The target is a DUF5680 domain-containing protein from Candidatus Amesbacteria.

Target sequence: MHDNFFGGEPYGGRIVVLNYGKVEWMMVYYGWVEEGVNPDIVYGILREALMQMPEEHPYRGPEEFKKGNLTYRNKWEGEVDRYLGEEVILQEEKTVYKANYLGGLVDKRRGV

Starting minibinder: NYSRPLKEFFKILRSIKEEAGGRKDEAYRLLRENEERREELMKKMSRKERIIAKVAVYILKKYQ

Every structure and binding outcome here comes from prediction, and none has been measured.

## Mutant 1

Is it true that changing the binder's F to V at position 10 and Y to R at position 58 leaves binding unaffected?

Result: Yes, predicted binding is essentially unchanged, so the starting design remains the parent. In helix 1, F10 rests against target M53, E55 and P58, while the smaller V10 reaches only P58. In helix 3, R58 gives up the tyrosine's contact with target I15. New packing elsewhere, including binder R14 against target M53, may compensate.

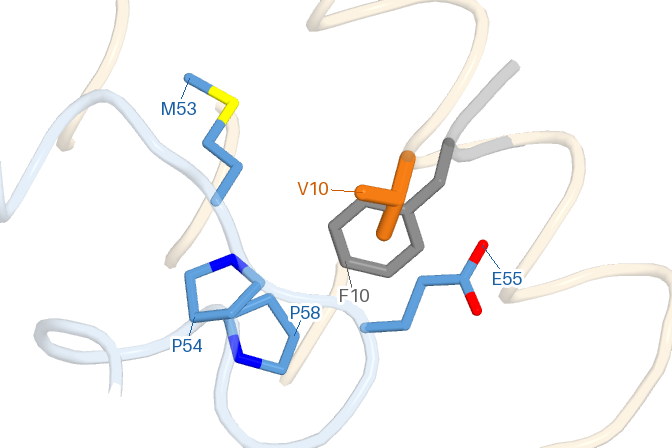
F to V at position 10, with the old side chain gray, the new one orange, and target M53, P54, E55 and P58 blue. In every panel, a dashed line is a polar contact in that particular model; some don't hold up in repeat predictions, and the text doesn't count them.

## Mutant 2

Would you expect K to Y at position 48 and Y to V at position 63 to destabilise the complex?

Result: Yes, it is predicted to be less stable, and the parent stays. In helix 3, K48 forms a salt bridge with target D81, and Y63 lies against target R47, L50 and M51. The mutant cannot be placed reliably, but losing a charge and a broad ring may both hurt.

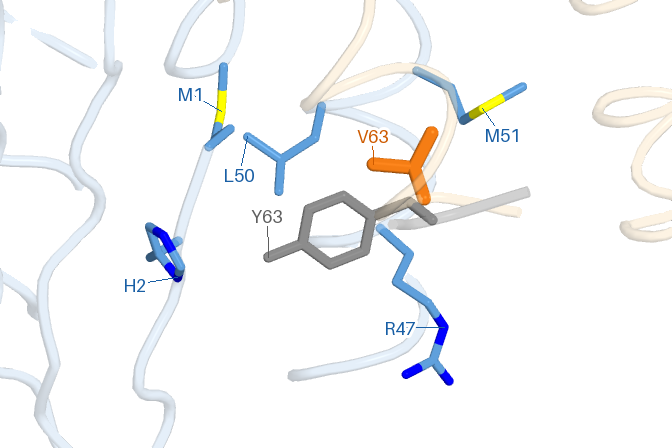
Y to V at position 63, near target R47, L50 and M51.

## Mutant 3

Can R to N at position 14 and I to S at position 51 be regarded as beneficial?

Result: No, the pair is predicted to be detrimental and is dropped. The parent's R14 pairs with target E55, while I51 sits against target E24 and W25. Asparagine lacks the charge and serine offers little nonpolar surface, though the mutant's own contacts are uncertain.

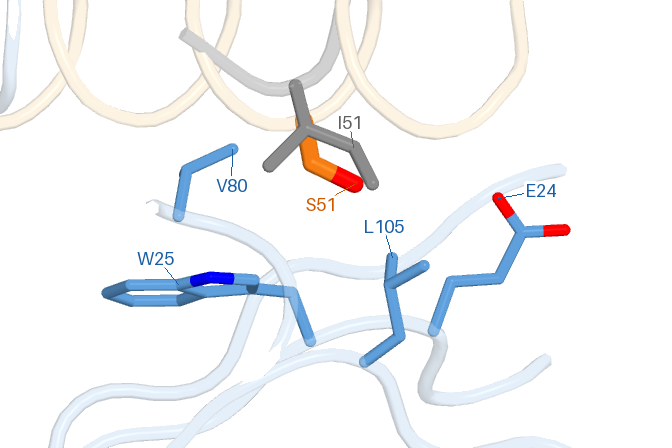
I to S at position 51, near target E24, W25, V80 and L105.

## Mutant 4

How do F to N at position 10 and K to H at position 54 alter the interaction?

Result: The predicted interaction is diminished, so neither is kept. The mutations remove the ring covering target M53 and P58, and the lysine that touches target V17 and pairs with E24. With no dependable model of this complex, either loss could be responsible.

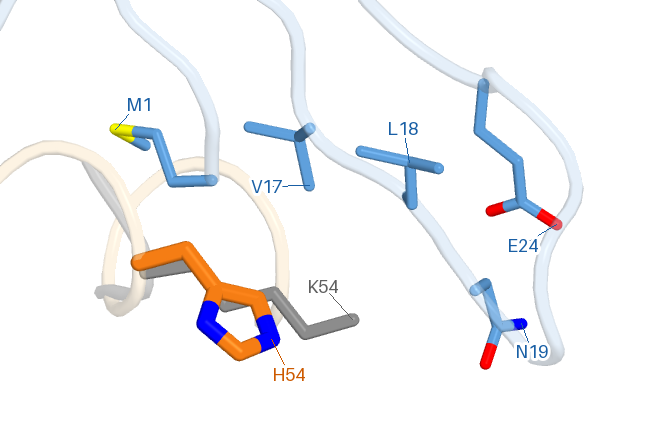
K to H at position 54, near target V17, L18 and E24.

## Mutant 5

Is binding unaffected by R to N at position 14 and A to D at position 56?

Result: No, predicted binding drops sharply, and the parent stands. R14's salt bridge to target E55 is again sacrificed, and the small A56, which nestles against target P58, becomes charged. Burying an aspartate there is plausibly costly, but the mutant's placement is too uncertain to confirm it.

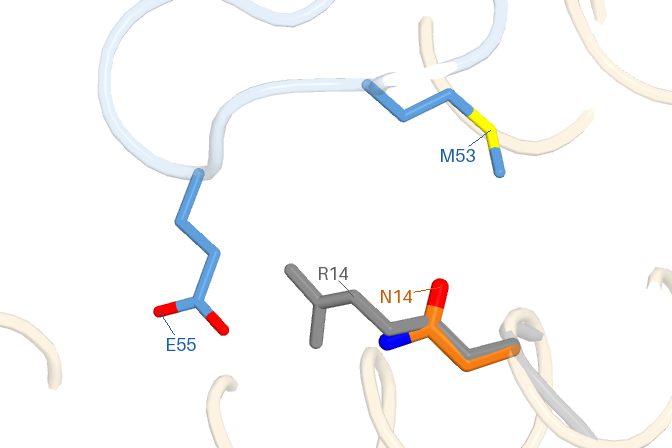
R to N at position 14, overlaid on the parent's pose beside target M53 and E55.

## Mutant 6

Would you expect I to Y at position 52 and A to L at position 56 to destabilise the complex?

Result: Yes, predicted stability falls a long way, and both are discarded. Binder I52 and A56 sit a helical turn apart, and both touch target P58. No trustworthy arrangement emerges for the mutant, perhaps because two larger side chains crowd that proline.

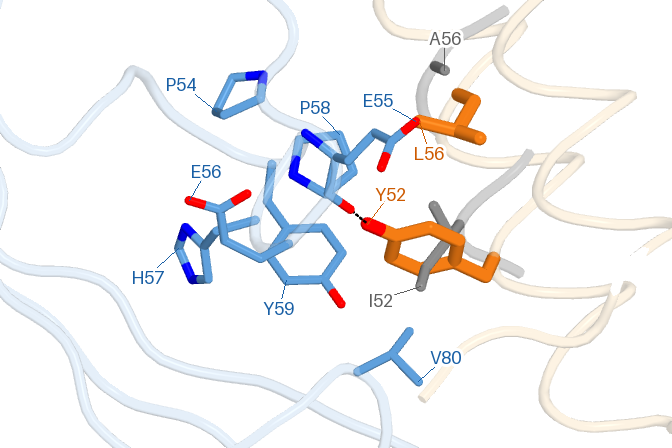
I to Y at position 52 and A to L at position 56, around target P58, Y59 and V80.

## Mutant 7

Do K to R at position 54 and A to G at position 56 help engage the target?

Result: No, they are predicted to be inconsequential, and the parent is retained. R54 preserves the salt bridge to target E24 and trades packing on V17 for a hydrogen bond to the L18 backbone. G56 only grazes target M53 and P58, so shrinking this position seems tolerable in this pairing.

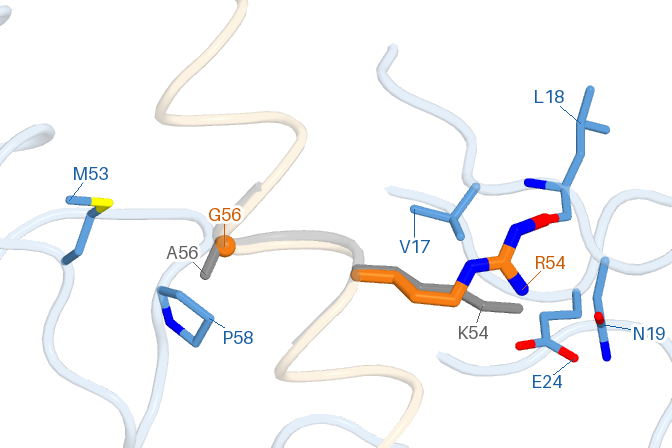
K to R at position 54 and A to G at position 56, with target L18, E24, M53 and P58.

## Mutant 8

What do L to M at position 60 and Y to S at position 63 do to the interaction?

Result: They weaken it in the prediction and are set aside. Binder L60 hardly reaches the target, whereas Y63 covers part of a target helix, including L50 and M51. That makes the lost ring the likelier cause, although the mutant's binding mode is unresolved.

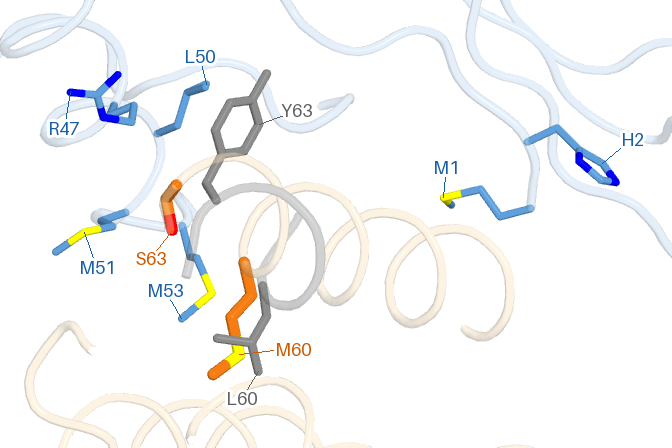
L to M at position 60 and Y to S at position 63, near target R47, L50, M51 and M53.

## Mutant 9

Is it true that K to T at position 7 and K to F at position 17 leave binding unaffected?

Result: No, binding is expected to drop, so the parent continues. In helix 1, K7 merely brushes target E55, but K17 lies along target M51 and hydrogen bonds to its backbone. A rigid ring cannot make that bond and may fit poorly, though there is no reliable structure to check.

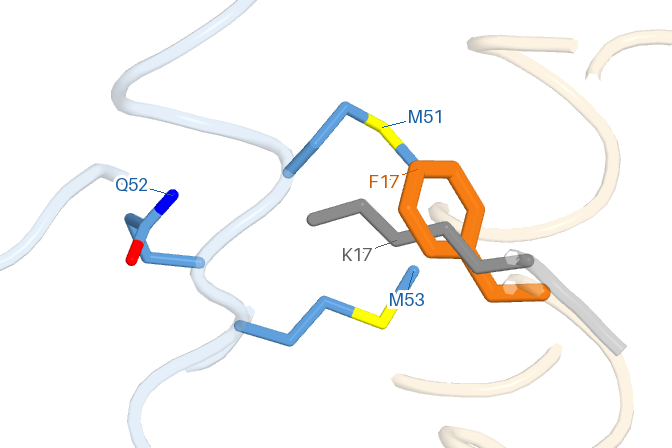
K to F at position 17, beside target M51, Q52 and M53.

## Mutant 10

Would you expect K to I at position 17 and Y to L at position 58 to destabilise the complex?

Result: No, the complex is predicted to be stabilised, and this mutant becomes the parent. I17 forfeits the lysine's hydrogen bond but touches both target M51 and M53. L58 keeps contact with target I15 and adds M1, while binder A56 now reaches target M53. Broader nonpolar packing against methionines may explain the gain, though neither mutation is tested alone.

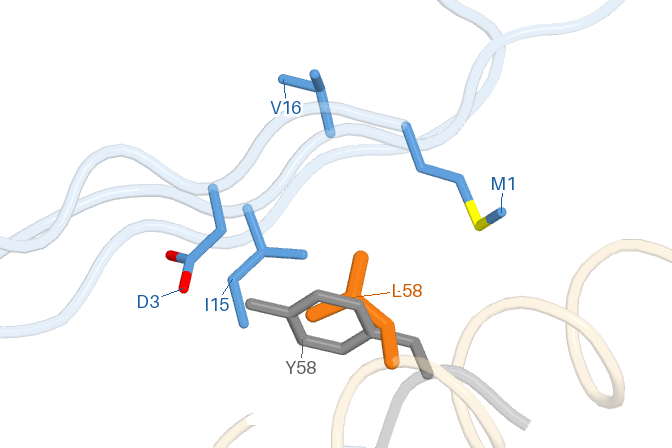
Y to L at position 58, near target M1, D3, I15 and V16.

## Mutant 11

Can F to R at position 10 and I to Y at position 59 be considered beneficial?

Result: No, they are predicted to be highly detrimental and are not kept. R10 hydrogen bonds to the target's M53 backbone but loses the ring's contacts with E55 and P58. Binder Y59 still touches target Y59, adding a bond to its backbone and contact with I15. The new bonds apparently cannot offset lost packing and the broken salt bridge between binder R14 and target E55.

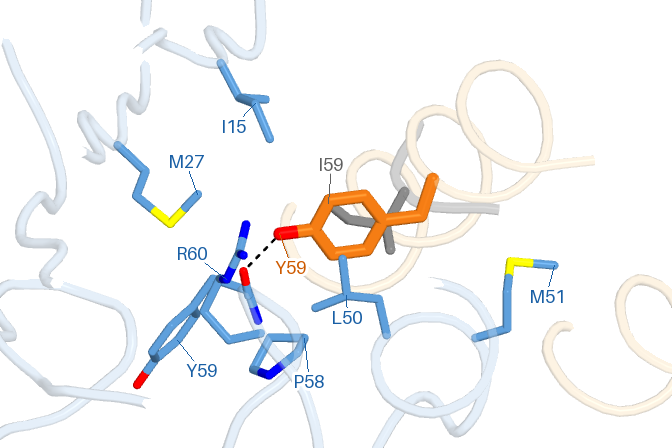
I to Y at position 59, among target I15, P58, Y59 and R60.

## Mutant 12

How do F to Y at position 10 and Q to K at position 64 alter the interaction?

Result: The modelled interaction is greatly diminished, and the parent stays. Y10 touches target P54 instead of P58, while K64, at the binder's tip, largely lets go of target M51. Binder A56 also loses target M53 and P58, suggesting that these modest changes disturb the central fit.

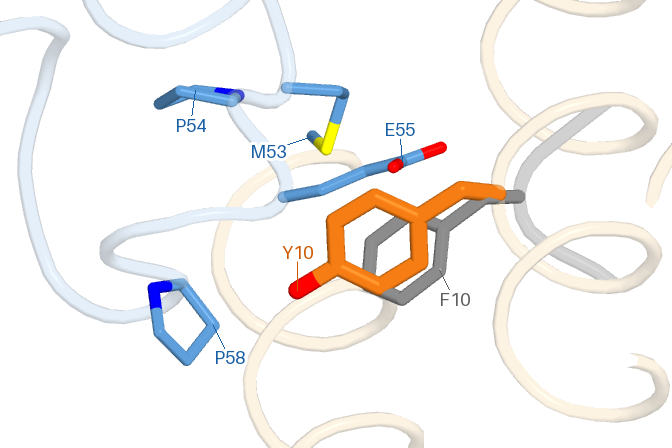
F to Y at position 10, beside target M53, P54, E55 and P58.

## Mutant 13

Does binding stay the same with F to M at position 10 and K to M at position 48?

Result: No, predicted binding falls, and both are dropped. M48 keeps target V80 and adds L105, but M10 holds only target M53, losing E55 and P58. A flexible chain may replace the ring poorly, although mutant 1 tolerates reduced contact here.

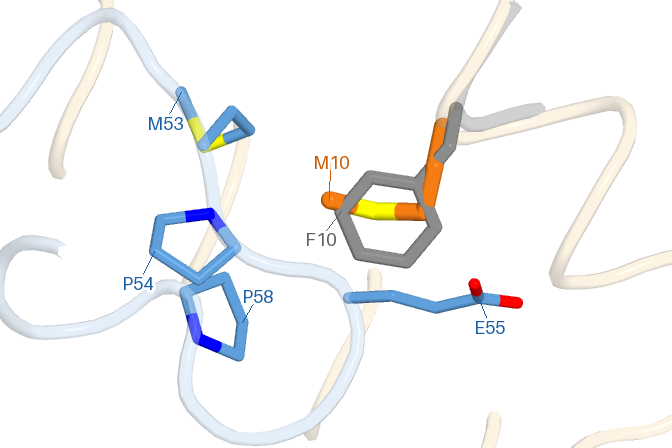
F to M at position 10, with target M53, E55 and P58.

## Mutant 14

Should I to M at position 17 and A to L at position 56 destabilise the complex?

Result: Yes, severe destabilisation is predicted, so the parent stands. M17 touches the same target methionines as I17. L56 keeps target M53 but loses P58, and binder V55 also loses that proline. As in mutant 6, bulk at position 56 is the suspect, though never isolated.

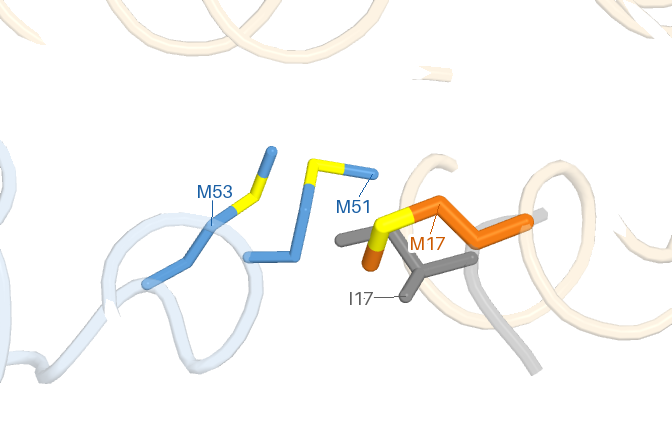
I to M at position 17, beside target M51 and M53.

## Mutant 15

Are Y to R at position 2 and Y to I at position 63 beneficial for engaging the target?

Result: No, their computed effect is negligible, and neither is adopted. In the binder's opening loop, R2 abandons the tyrosine's contacts with target E55 and E56. I63 retains target L50, adds M51 and makes a backbone hydrogen bond to target R47. The changes may cancel, or the loop may matter little.

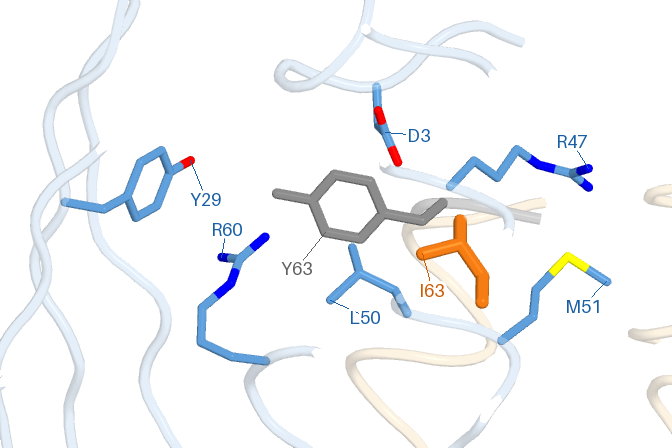
Y to I at position 63, near target R47, L50 and M51.

## Mutant 16

How does the interaction respond to V to R at position 55 and K to R at position 62?

Result: It is predicted to weaken, and the parent is retained. V55 fits against target W25, P58 and Y59, whereas R55 keeps only the W25 packing and bonds to the target's Y59 backbone. R62 loses the lysine's salt bridge to target D3 and its contact with I15. The ring-lined patch probably prefers compact valine, but either mutation could contribute.

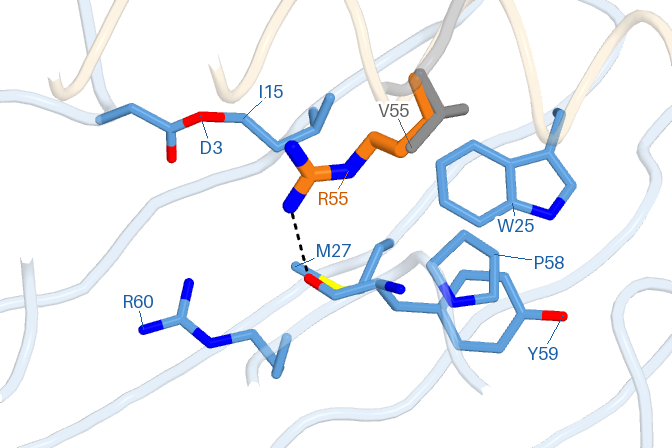
V to R at position 55, among target W25, P58 and Y59.

## Mutant 17

Is it true that K to Y at position 54 and L to Y at position 58 leave binding unaffected?

Result: No, modelled binding declines, so neither carries forward. Y58 adds a hydrogen bond to target D3, but Y54 only skims target V17, where the lysine rests. Binder V55 and A56 also lose target P58 and M53, respectively, which may outweigh the added bond.

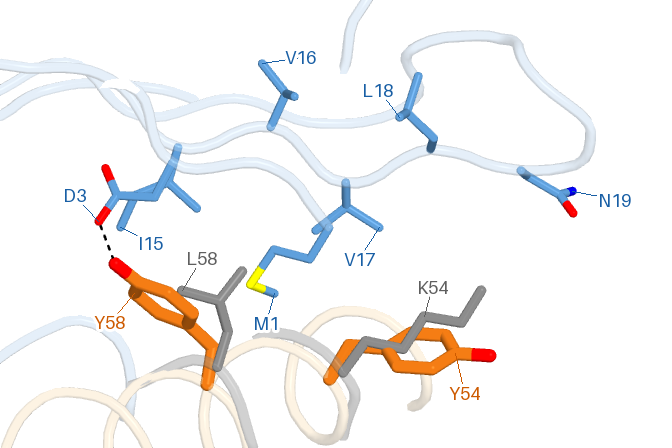
K to Y at position 54 and L to Y at position 58, near target M1, D3, I15 and V17.

## Mutant 18

Would you expect Y to N at position 2 and L to M at position 13 to destabilise the complex?

Result: No, predicted stability rises, making this the new parent. N2 gives up the contacts with target E55 and E56, again suggesting they are dispensable. In helix 1, L13 has no consistent target partner, but the longer M13 reaches target M53, as binder I59 now does. Enclosing that methionine more fully is a plausible source of the gain.

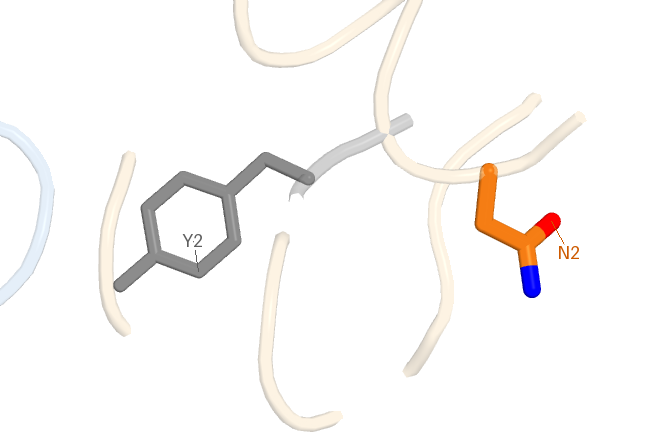
Y to N at position 2, with the old binder overlaid on the new pose and no target residue close enough to draw.

## Mutant 19

Can R to Y at position 14 and I to L at position 52 be regarded as beneficial?

Result: Yes, the pair is predicted to be beneficial, and both are kept. The parent's R14 hydrogen bonds to the target backbone at Q52 and M53. Y14 retains the M53 bond and also packs against that residue, while L52 touches target P58 and V80 just as I52 does. Binder N2 gains a hydrogen bond to target E55. Extra cover for M53 may help, but the mutations' effects cannot be separated.

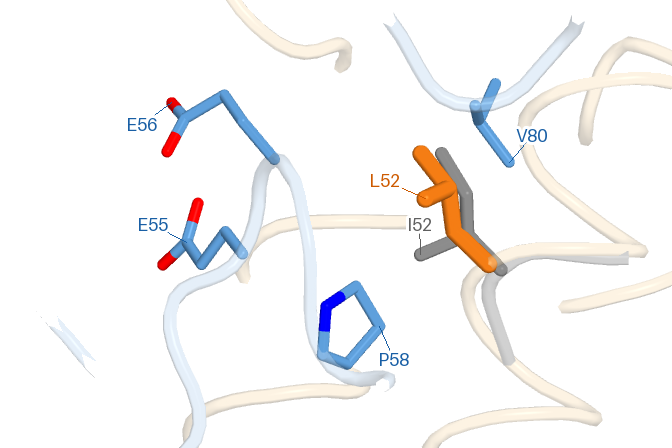
I to L at position 52, near target P58 and V80.

## What this target wants

Mutant 19 is the best design overall, with a confidently modelled interface and far better predicted binding than the start.

Its sequence: NNSRPLKEFFKIMYSIIEEAGGRKDEAYRLLRENEERREELMKKMSRKERILAKVAVLILKKYQ

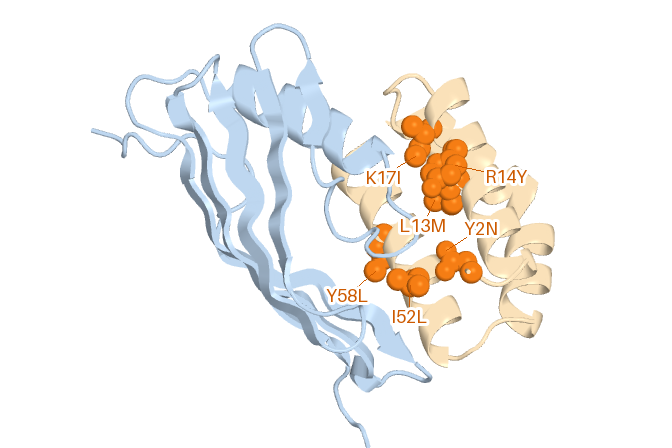
The whole final complex, with the target pale blue, the binder pale orange and side chains that differ from the start as orange spheres.

The predictions favor a close, largely nonpolar fit around target M53 and P58. Binder helix 1 supplies F10, M13, Y14 and I17, all touching M53, and every improvement adds packing there. Helix 3 suits aliphatic side chains at positions 51, 52, 55 and 59, facing target W25, P58, Y59 and V80, with a small residue at 56. At the edges, the favored design keeps positive binder residues at 47, 48 and 54, near target E24 and D81, and a sizeable hydrophobic side chain at 63 against target L50.

The predictions disfavor bulk or charge at binder position 56, arginine at 55, and most tested replacements of F10, and new hydrogen bonds often fail to make up for lost central packing. Because the mutations all come in pairs, these preferences for individual positions remain inferences.